# Editing a minibinder against MJ1213

The target was the uncharacterized protein MJ1213 from Methanocaldococcus jannaschii.

Target sequence: MKDRKILNEILSNTINELNLNDKKANIKIKIKPLKRKIASISLTNKTIYINKNILPYLSDEEIRFILAHELLHLKYGKYHINEFEEELLFLFPNKEAILINLINKLHQKK

Starting binder sequence: MEEKILSLFEKIINEPLSSKQIWALLFEIFDLYKKAQKDPKEEKLKKALKQAQFWEFHFGYIDGIEGDTNDDIKEKAKNFYLRFKEALKNQ

A model of the two together, with the target as the first chain:
């Protein structure tokens, strides 16, 4: 089982990779059931919600990808602008494979 | 394969669907995309989907901002659909 310490370590490392240390303090992770999403972010609460039912099946790389994706919303806002997707692809050249696996895992929970 | 994908998007955009129904159609489209990834005959389809930014569209539904509505998803689907049709013409 992924514990909170591992999640917070990955979060801290991902904040560093995205150069967000001085802009996005107090970012929280909460684990809760989600019906149709792997994760989501509240920009108002600066909280990343991870799907409780999928988390035990996620690799560390998949968790890192999810956190990076949510953190890019804090950096670039609501929309997936070119800079958002370019930075994500730079960090994760294997993005397609990661997304396919994540969506398959969500399919299994429905 | 491209005709089926276009048809599924047209349903998402035009029909009065529940969130559950939209989700099912999105996963059906994803399954078609997975088949195209494995099929070398579908290279034109793969390029058009990538050029239209299919990843951004689909992942935004499963990993989007809290509070998105069905209308938000339909608008995103319409924008992707138009980009995808343009990308197909360029193939």
């Amino acid at each position: 089982m992924k514990d909170r310490k591992i999640l917070n370590e990955i979060l801290s490392n991902t904040i560093n990779e995205l150069n967000l240390n001085d802009k996005k303090a107090n970012i929280k992770i909460k684990i809760k059931p989600l019906k149709r999403k792997i994760a989501s972010i509240s920009l108002t609460n600066k909280t990343i919600y991870i799907n409780k039912n999928i988390l035990p099946y996620l690799s560390d790389e998949e968790i890192r990808f999810i956190l990076a994706h949510e953190l890019l919303h804090l950096k670039y806002g609501k929309y997936h602008i070119n800079e958002f997707e370019e930075e994500l692809l730079f960090l994760f050249p294997n993005k397609e494979a990661i997304l396919i696996n994540l969506i398959n895992k969500l399919h299994q929970k429905k | 394969m491209e005709e089926k994908i276009l048809s599924l998007f047209e349903k998402i955009i035009n029909e009065p669907l529940s969130s559950k129904q939209i989700w099912a159609l999105l996963f059906e489209i994803f399954d078609l995309y997975k088949k195209a990834q494995k099929d070398p005959k579908e290279e034109k389809l793969k390029k058009a989907l990538k050029q239209a930014q299919f990843w951004e569209f689909h992942f935004g539904y499963i990993d989007g901002i809290e509070g998105d509505t069905n209308d938000d998803i339909k608008e995103k689907a319409k924008n992707f659909y138009l980009r995808f049709k343009e990308a197909l013409k360029n193939q």

Every structure and binding outcome here was predicted by computation, and none was measured.

1. The first trial changed binder Gln37 to Asn, Glu56 to Lys and Asp63 to Met. The predicted consequence for complex formation was no real difference. Asp63 had hydrogen-bonded to target His69 while sitting near the like-charged target Glu70, whereas Met63 lay against target Phe65, Ile66 and His69. The shorter Asn37 lost a hydrogen bond to target Glu96, and Lys56 left target Glu85 and only grazed target His80. Gains and losses may have cancelled, but the edits were not tested separately. The starting design remained the running best.

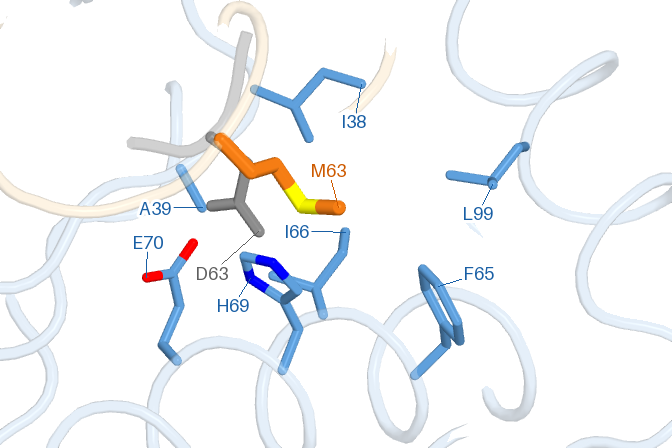
Binder Asp63 to Met near target Phe65, Ile66, His69 and Glu70, with the old side chain in gray, the new one in orange and target residues in blue. Only one of the repeated predictions is pictured each time, with dashes for its possible hydrogen bonds; the text follows the consensus of the predictions, so the two can differ.

2. Following binder edits Phe30 to Ile, Ile62 to Trp and Asp63 to His, the target was predicted to be bound about as well as by the running best. Phe30, in helix 2, had rested on target Ile100 and Ile103. Ile62, in helix 4, had touched target Ile103 and Leu106 and shared a backbone hydrogen bond with target Ile38. The variant could not be placed reliably on the target, so the roles of the new side chains were unknown. None of the edits was kept.

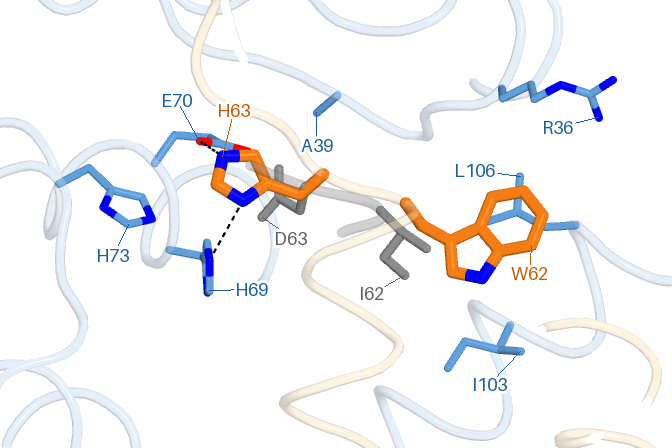
Binder Asp63 to His and Ile62 to Trp, with target His69, Glu70, Ile103 and Leu106.

3. The Phe27 to Tyr form of the binder was expected to grip the target about as tightly as the running best. Phe27, in helix 2, had lain against target Ile103, Leu106 and His107. Tyrosine preserved the aromatic ring and added a hydroxyl, but the modelled complex was too uncertain to show whether that group found a partner. Phe27 stayed.

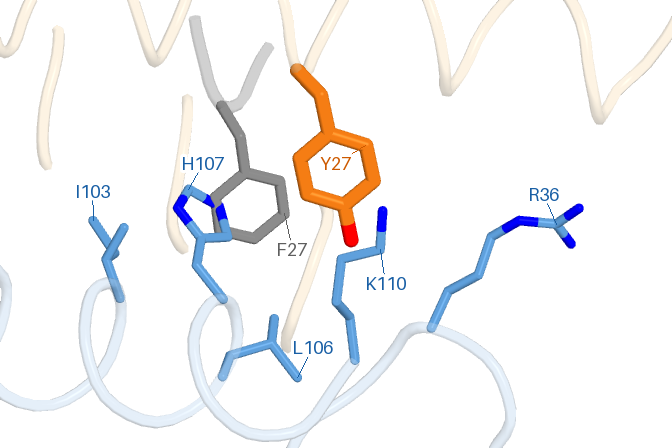
Binder Phe27 to Tyr, with target Ile103, Leu106 and His107.

4. When Trp55 to Leu was introduced into the running best, predicted binding improved greatly. In helix 4, the tryptophan had contacted target Glu96, Leu99 and Ile100 and hydrogen-bonded to that glutamate. Leucine touched the same residues without the hydrogen bond. Elsewhere, binder Phe59 reached target Ile103, binder Phe30 reached target Asn104, and binder Tyr61 gained a backbone hydrogen bond with target Lys37. The smaller side chain may have let the surrounding surfaces settle together. This variant became the running best.

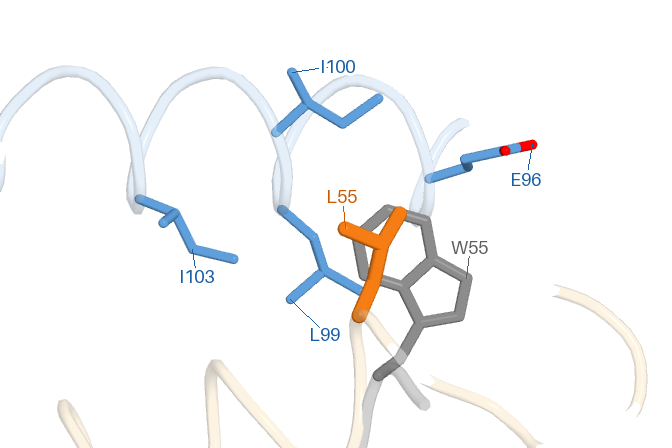
Binder Trp55 to Leu, with target Glu96, Leu99, Ile100 and Ile103.

5. For binder Asp63 to Leu, binding was expected to fall sharply. The aspartate, in helix 4, had made side-chain and backbone hydrogen bonds with target His69. Leucine gave these up and nestled among target Ile38, Ala39, Ile66, His69 and Glu70. Binder Trp23 also lost target Leu106, and binder Phe27 lost target Ile103. In this background, the new packing and the removal of a negative charge beside target Glu70 apparently did not repay those losses. The edit was dropped.

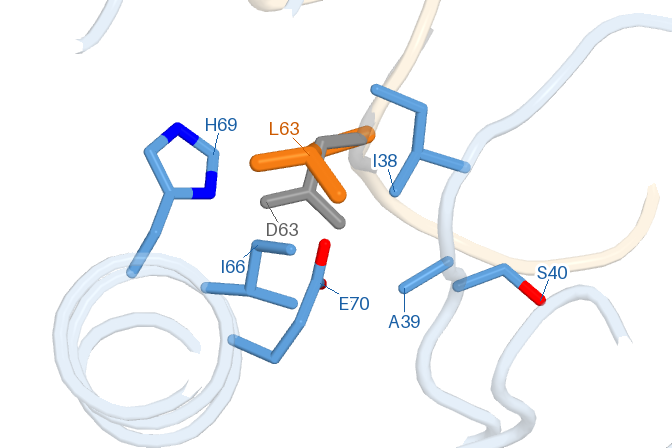
Binder Asp63 to Leu, with target Ile38, Ala39, Ile66, His69 and Glu70.

6. Binder Phe59 to Glu came next, and its computed consequence for complex formation was a loss. From helix 4, the ring had occupied a largely hydrophobic patch formed by target Phe65, His69, Leu99, Leu102 and Ile103. Glutamate made a hydrogen bond to target His69 and a salt bridge with target Lys95, but it covered less of the patch and approached the like-charged target Glu85. Those polar contacts were probably a poor exchange for burying nonpolar surface. The running best kept Phe59.

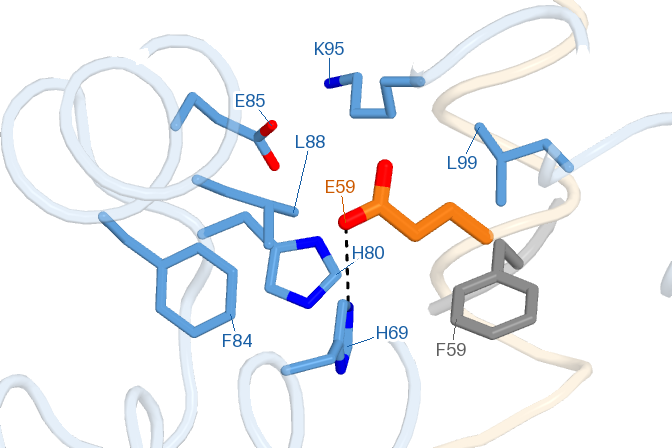
Binder Phe59 to Glu, with target His69, Glu85, Lys95 and Leu99.

7. After binder edits Phe30 to Asn, Phe59 to Met and Tyr61 to Asp, the target was predicted to be bound far more weakly than by the running best. Asn30 hydrogen-bonded to target His107 but left target Ile103 and Asn104. Met59 retained target His69, Leu99 and Leu102 and added target Ile38, while losing target Phe65 and Ile103. Asp61 preserved the backbone hydrogen bond with target Lys37. Thinner packing around target Ile103 was a plausible cause, though no single edit could be blamed. All three were discarded.

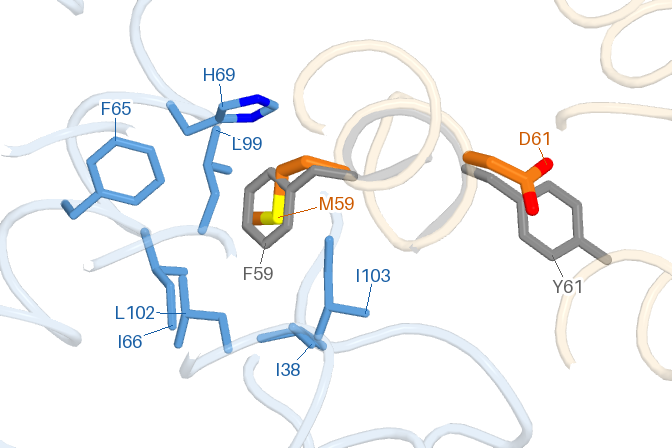
Binder Phe59 to Met and Tyr61 to Asp, with target Ile38, Phe65, His69, Leu99, Leu102 and Ile103.

8. The binder carrying Gln53 to His, Glu56 to His and Asp63 to Asn was modelled to grip the target less tightly. His53, in a loop, leaned on target Glu85, which the glutamine had only brushed. His56 hydrogen-bonded to target His69 and Glu85 but gave up the salt bridge with target Lys95. Asn63 hydrogen-bonded to target His69, Glu70 and the backbone of Ala39. Losing the salt bridge, along with the contact between binder Phe59 and target Ile103, may have outweighed the new bonds. The running best was unchanged.

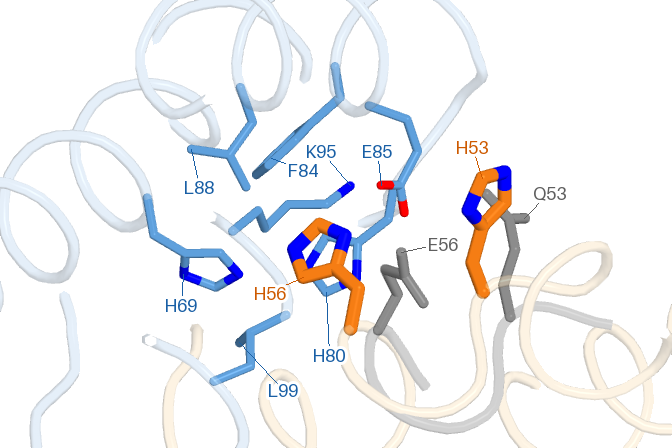
Binder Glu56 to His and Gln53 to His, with target His69, His80, Glu85 and Lys95.

9. Introducing Gly64 to Tyr into the running best weakened predicted binding. The glycine, in the loop after helix 4, had formed a backbone-to-backbone hydrogen bond with target Ile41. Tyrosine lost that bond and lay against target Lys37, while binder Phe27 and Phe59 both slipped off target Ile103. Because glycine allows backbone angles that other residues resist, the bulky replacement may have reshaped the loop. Gly64 was retained.

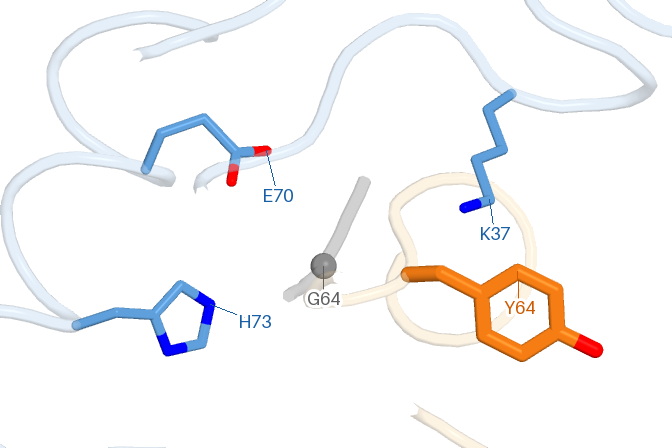
Binder Gly64 to Tyr, with target Lys37, Glu70 and His73.

10. For binder edits Lys20 to Glu, Asp31 to Gly and Asp72 to Glu, binding was expected to fall. Lys20, in helix 2, had scarcely reached target Arg36, whereas Glu20 formed salt bridges with target Lys35 and Arg36. Gly31 lost a faint contact with target His107, and Glu72 preserved the salt bridge from helix 5 to target Lys78. Binder Phe27 and Phe59 again lost target Ile103. A glycine might have loosened helix 2, but this trial could not isolate that effect. The edits were not carried forward.

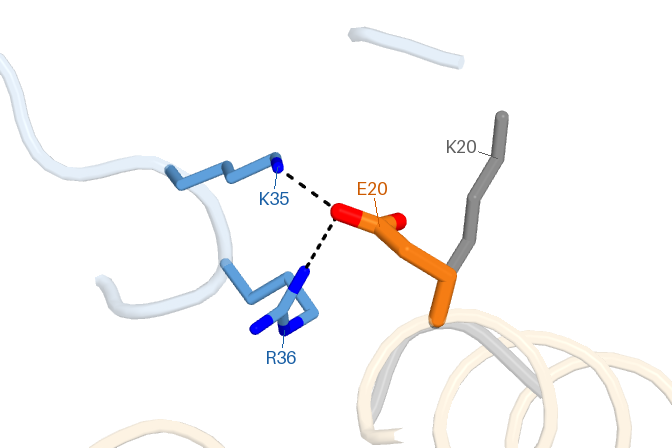
Binder Lys20 to Glu, with target Lys35 and Arg36.

11. Binder Gly60 to Leu brought a predicted loss in complex formation. The glycine, in helix 4, had sat just within reach of target His69 and His80. Leucine pressed against target His80, while binder Glu56 moved away from target Glu85 and binder Phe27 lost target Ile103. There may have been too little room for a large side chain without shifting the binder. The running best kept its glycine.

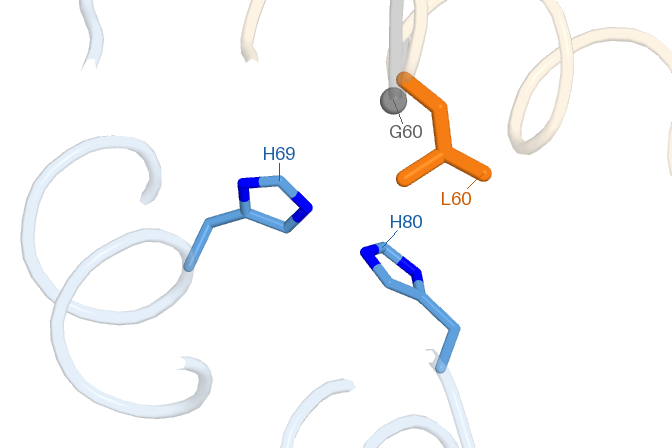
Binder Gly60 to Leu, with target His69 and His80.

12. Following binder Ser19 to Asp, the target was predicted to be bound less well than by the running best. The serine, in helix 2, had only skimmed target Arg36, and aspartate turned that into a salt bridge. However, binder Tyr61 switched its backbone hydrogen bond from target Lys37 to Arg36, binder Asp63 lost its backbone bond with target His69, and binder Phe59 lost target Ile103. The charge pair seemed to come at the expense of the fit along helix 4. Ser19 stayed.

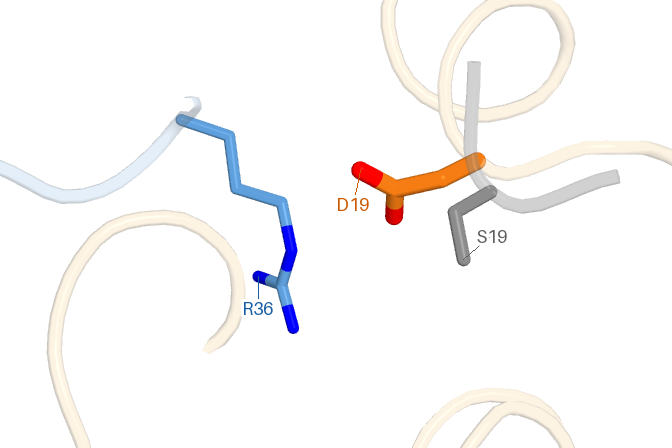
Binder Ser19 to Asp, with target Arg36.

13. The form of the binder with Phe30 to Gln, Tyr61 to Gln and Lys76 to Gln was predicted to grip the target more tightly. Gln30 held on to target Ile103 and touched target His107 in place of Asn104. Gln61 kept only a glancing contact with target Lys37, and Gln76, in helix 5, rested on target Tyr79 as the lysine had. New backbone hydrogen bonds joined binder Ile62 to target Ala39 and binder Ile65 to target Lys37. These may have offset losses such as the contact between binder Phe27 and target Ile103. No edit could be credited alone, and all three joined Leu55 in the running best.

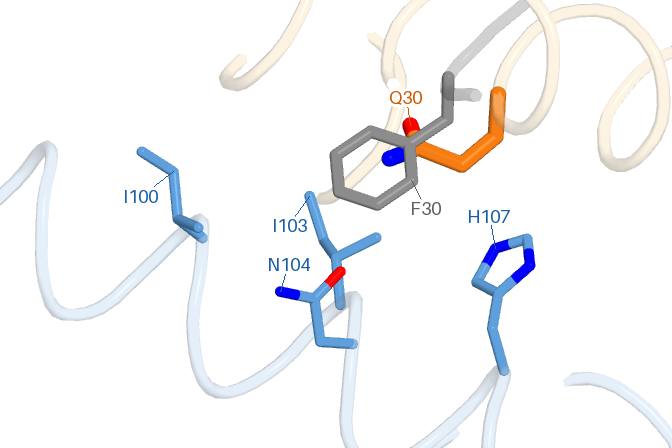
Binder Phe30 to Gln, with target Ile100, Ile103, Asn104 and His107.

14. When Asp63 to Leu was introduced into this running best, predicted binding improved. Leucine again replaced hydrogen bonding to target His69 with packing against target Ile38, Ala39, Ile66 and His69, and removed the negative charge near target Glu70. This time binder Phe27 gained target Arg36 and binder Gln30 gained target Leu106. The local exchange closely resembled that in trial 5, so it did not explain the reversal. The three glutamine edits had presumably altered how the interface accommodated leucine. The edit was kept.

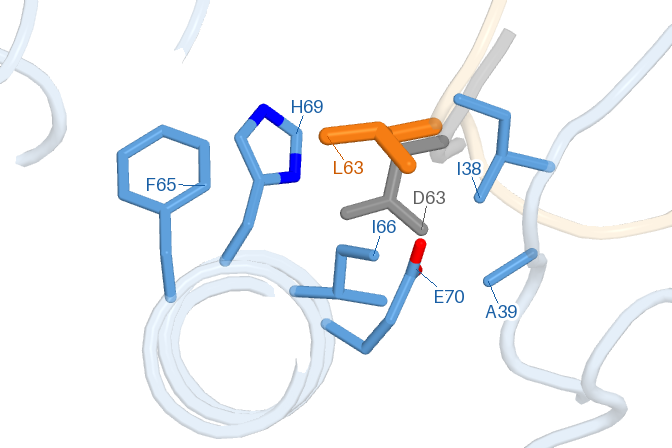
Binder Asp63 to Leu, with target Ile38, Ala39, Phe65, Ile66, His69 and Glu70.

The best design overall came from trial 14 and carried Phe30 to Gln, Trp55 to Leu, Tyr61 to Gln, Asp63 to Leu and Lys76 to Gln. It was predicted to bind far better than the start, and its interface was modelled with confidence.

Final binder sequence: MEEKILSLFEKIINEPLSSKQIWALLFEIQDLYKKAQKDPKEEKLKKALKQAQFLEFHFGQILGIEGDTNDDIKEQAKNFYLRFKEALKNQ

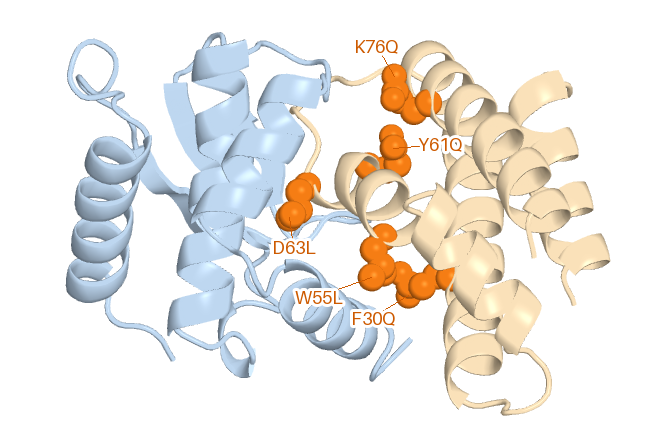
The whole final complex, with the target in pale blue, the binder in pale orange and the side chains that differ from the start as orange spheres.

Against MJ1213, the predictions favored a hydrophobic face on binder helix 4, with Leu55, Phe59 and Ile62 covering target Leu99, Leu102, Ile103 and Leu106. Position 55 did much better with leucine than with tryptophan. Position 59 favored its aromatic ring, whose contact with target Ile103 disappeared in many of the poorer variants. Leucine at binder position 63 was favored only with the glutamines at 30, 61 and 76 in place, so an edit there is worth retesting when the background changes.

Around that core, the favored design used backbone hydrogen bonds from binder Ile62, Gly64, Ile65 and Glu66 to hold target Lys37, Ile38 and Ile41. Binder Trp23 and Phe27 laid aromatic rings against target Arg36. Salt bridges linked binder Lys50, Glu56, Asp68 and Asp72 to target Glu96, Lys95, Lys37 and Lys78, respectively. The predictions argued against a negative charge at binder position 59, against bulky replacements for binder Gly60 and Gly64, and against new salt bridges to target Arg36 that came at the cost of central hydrophobic packing.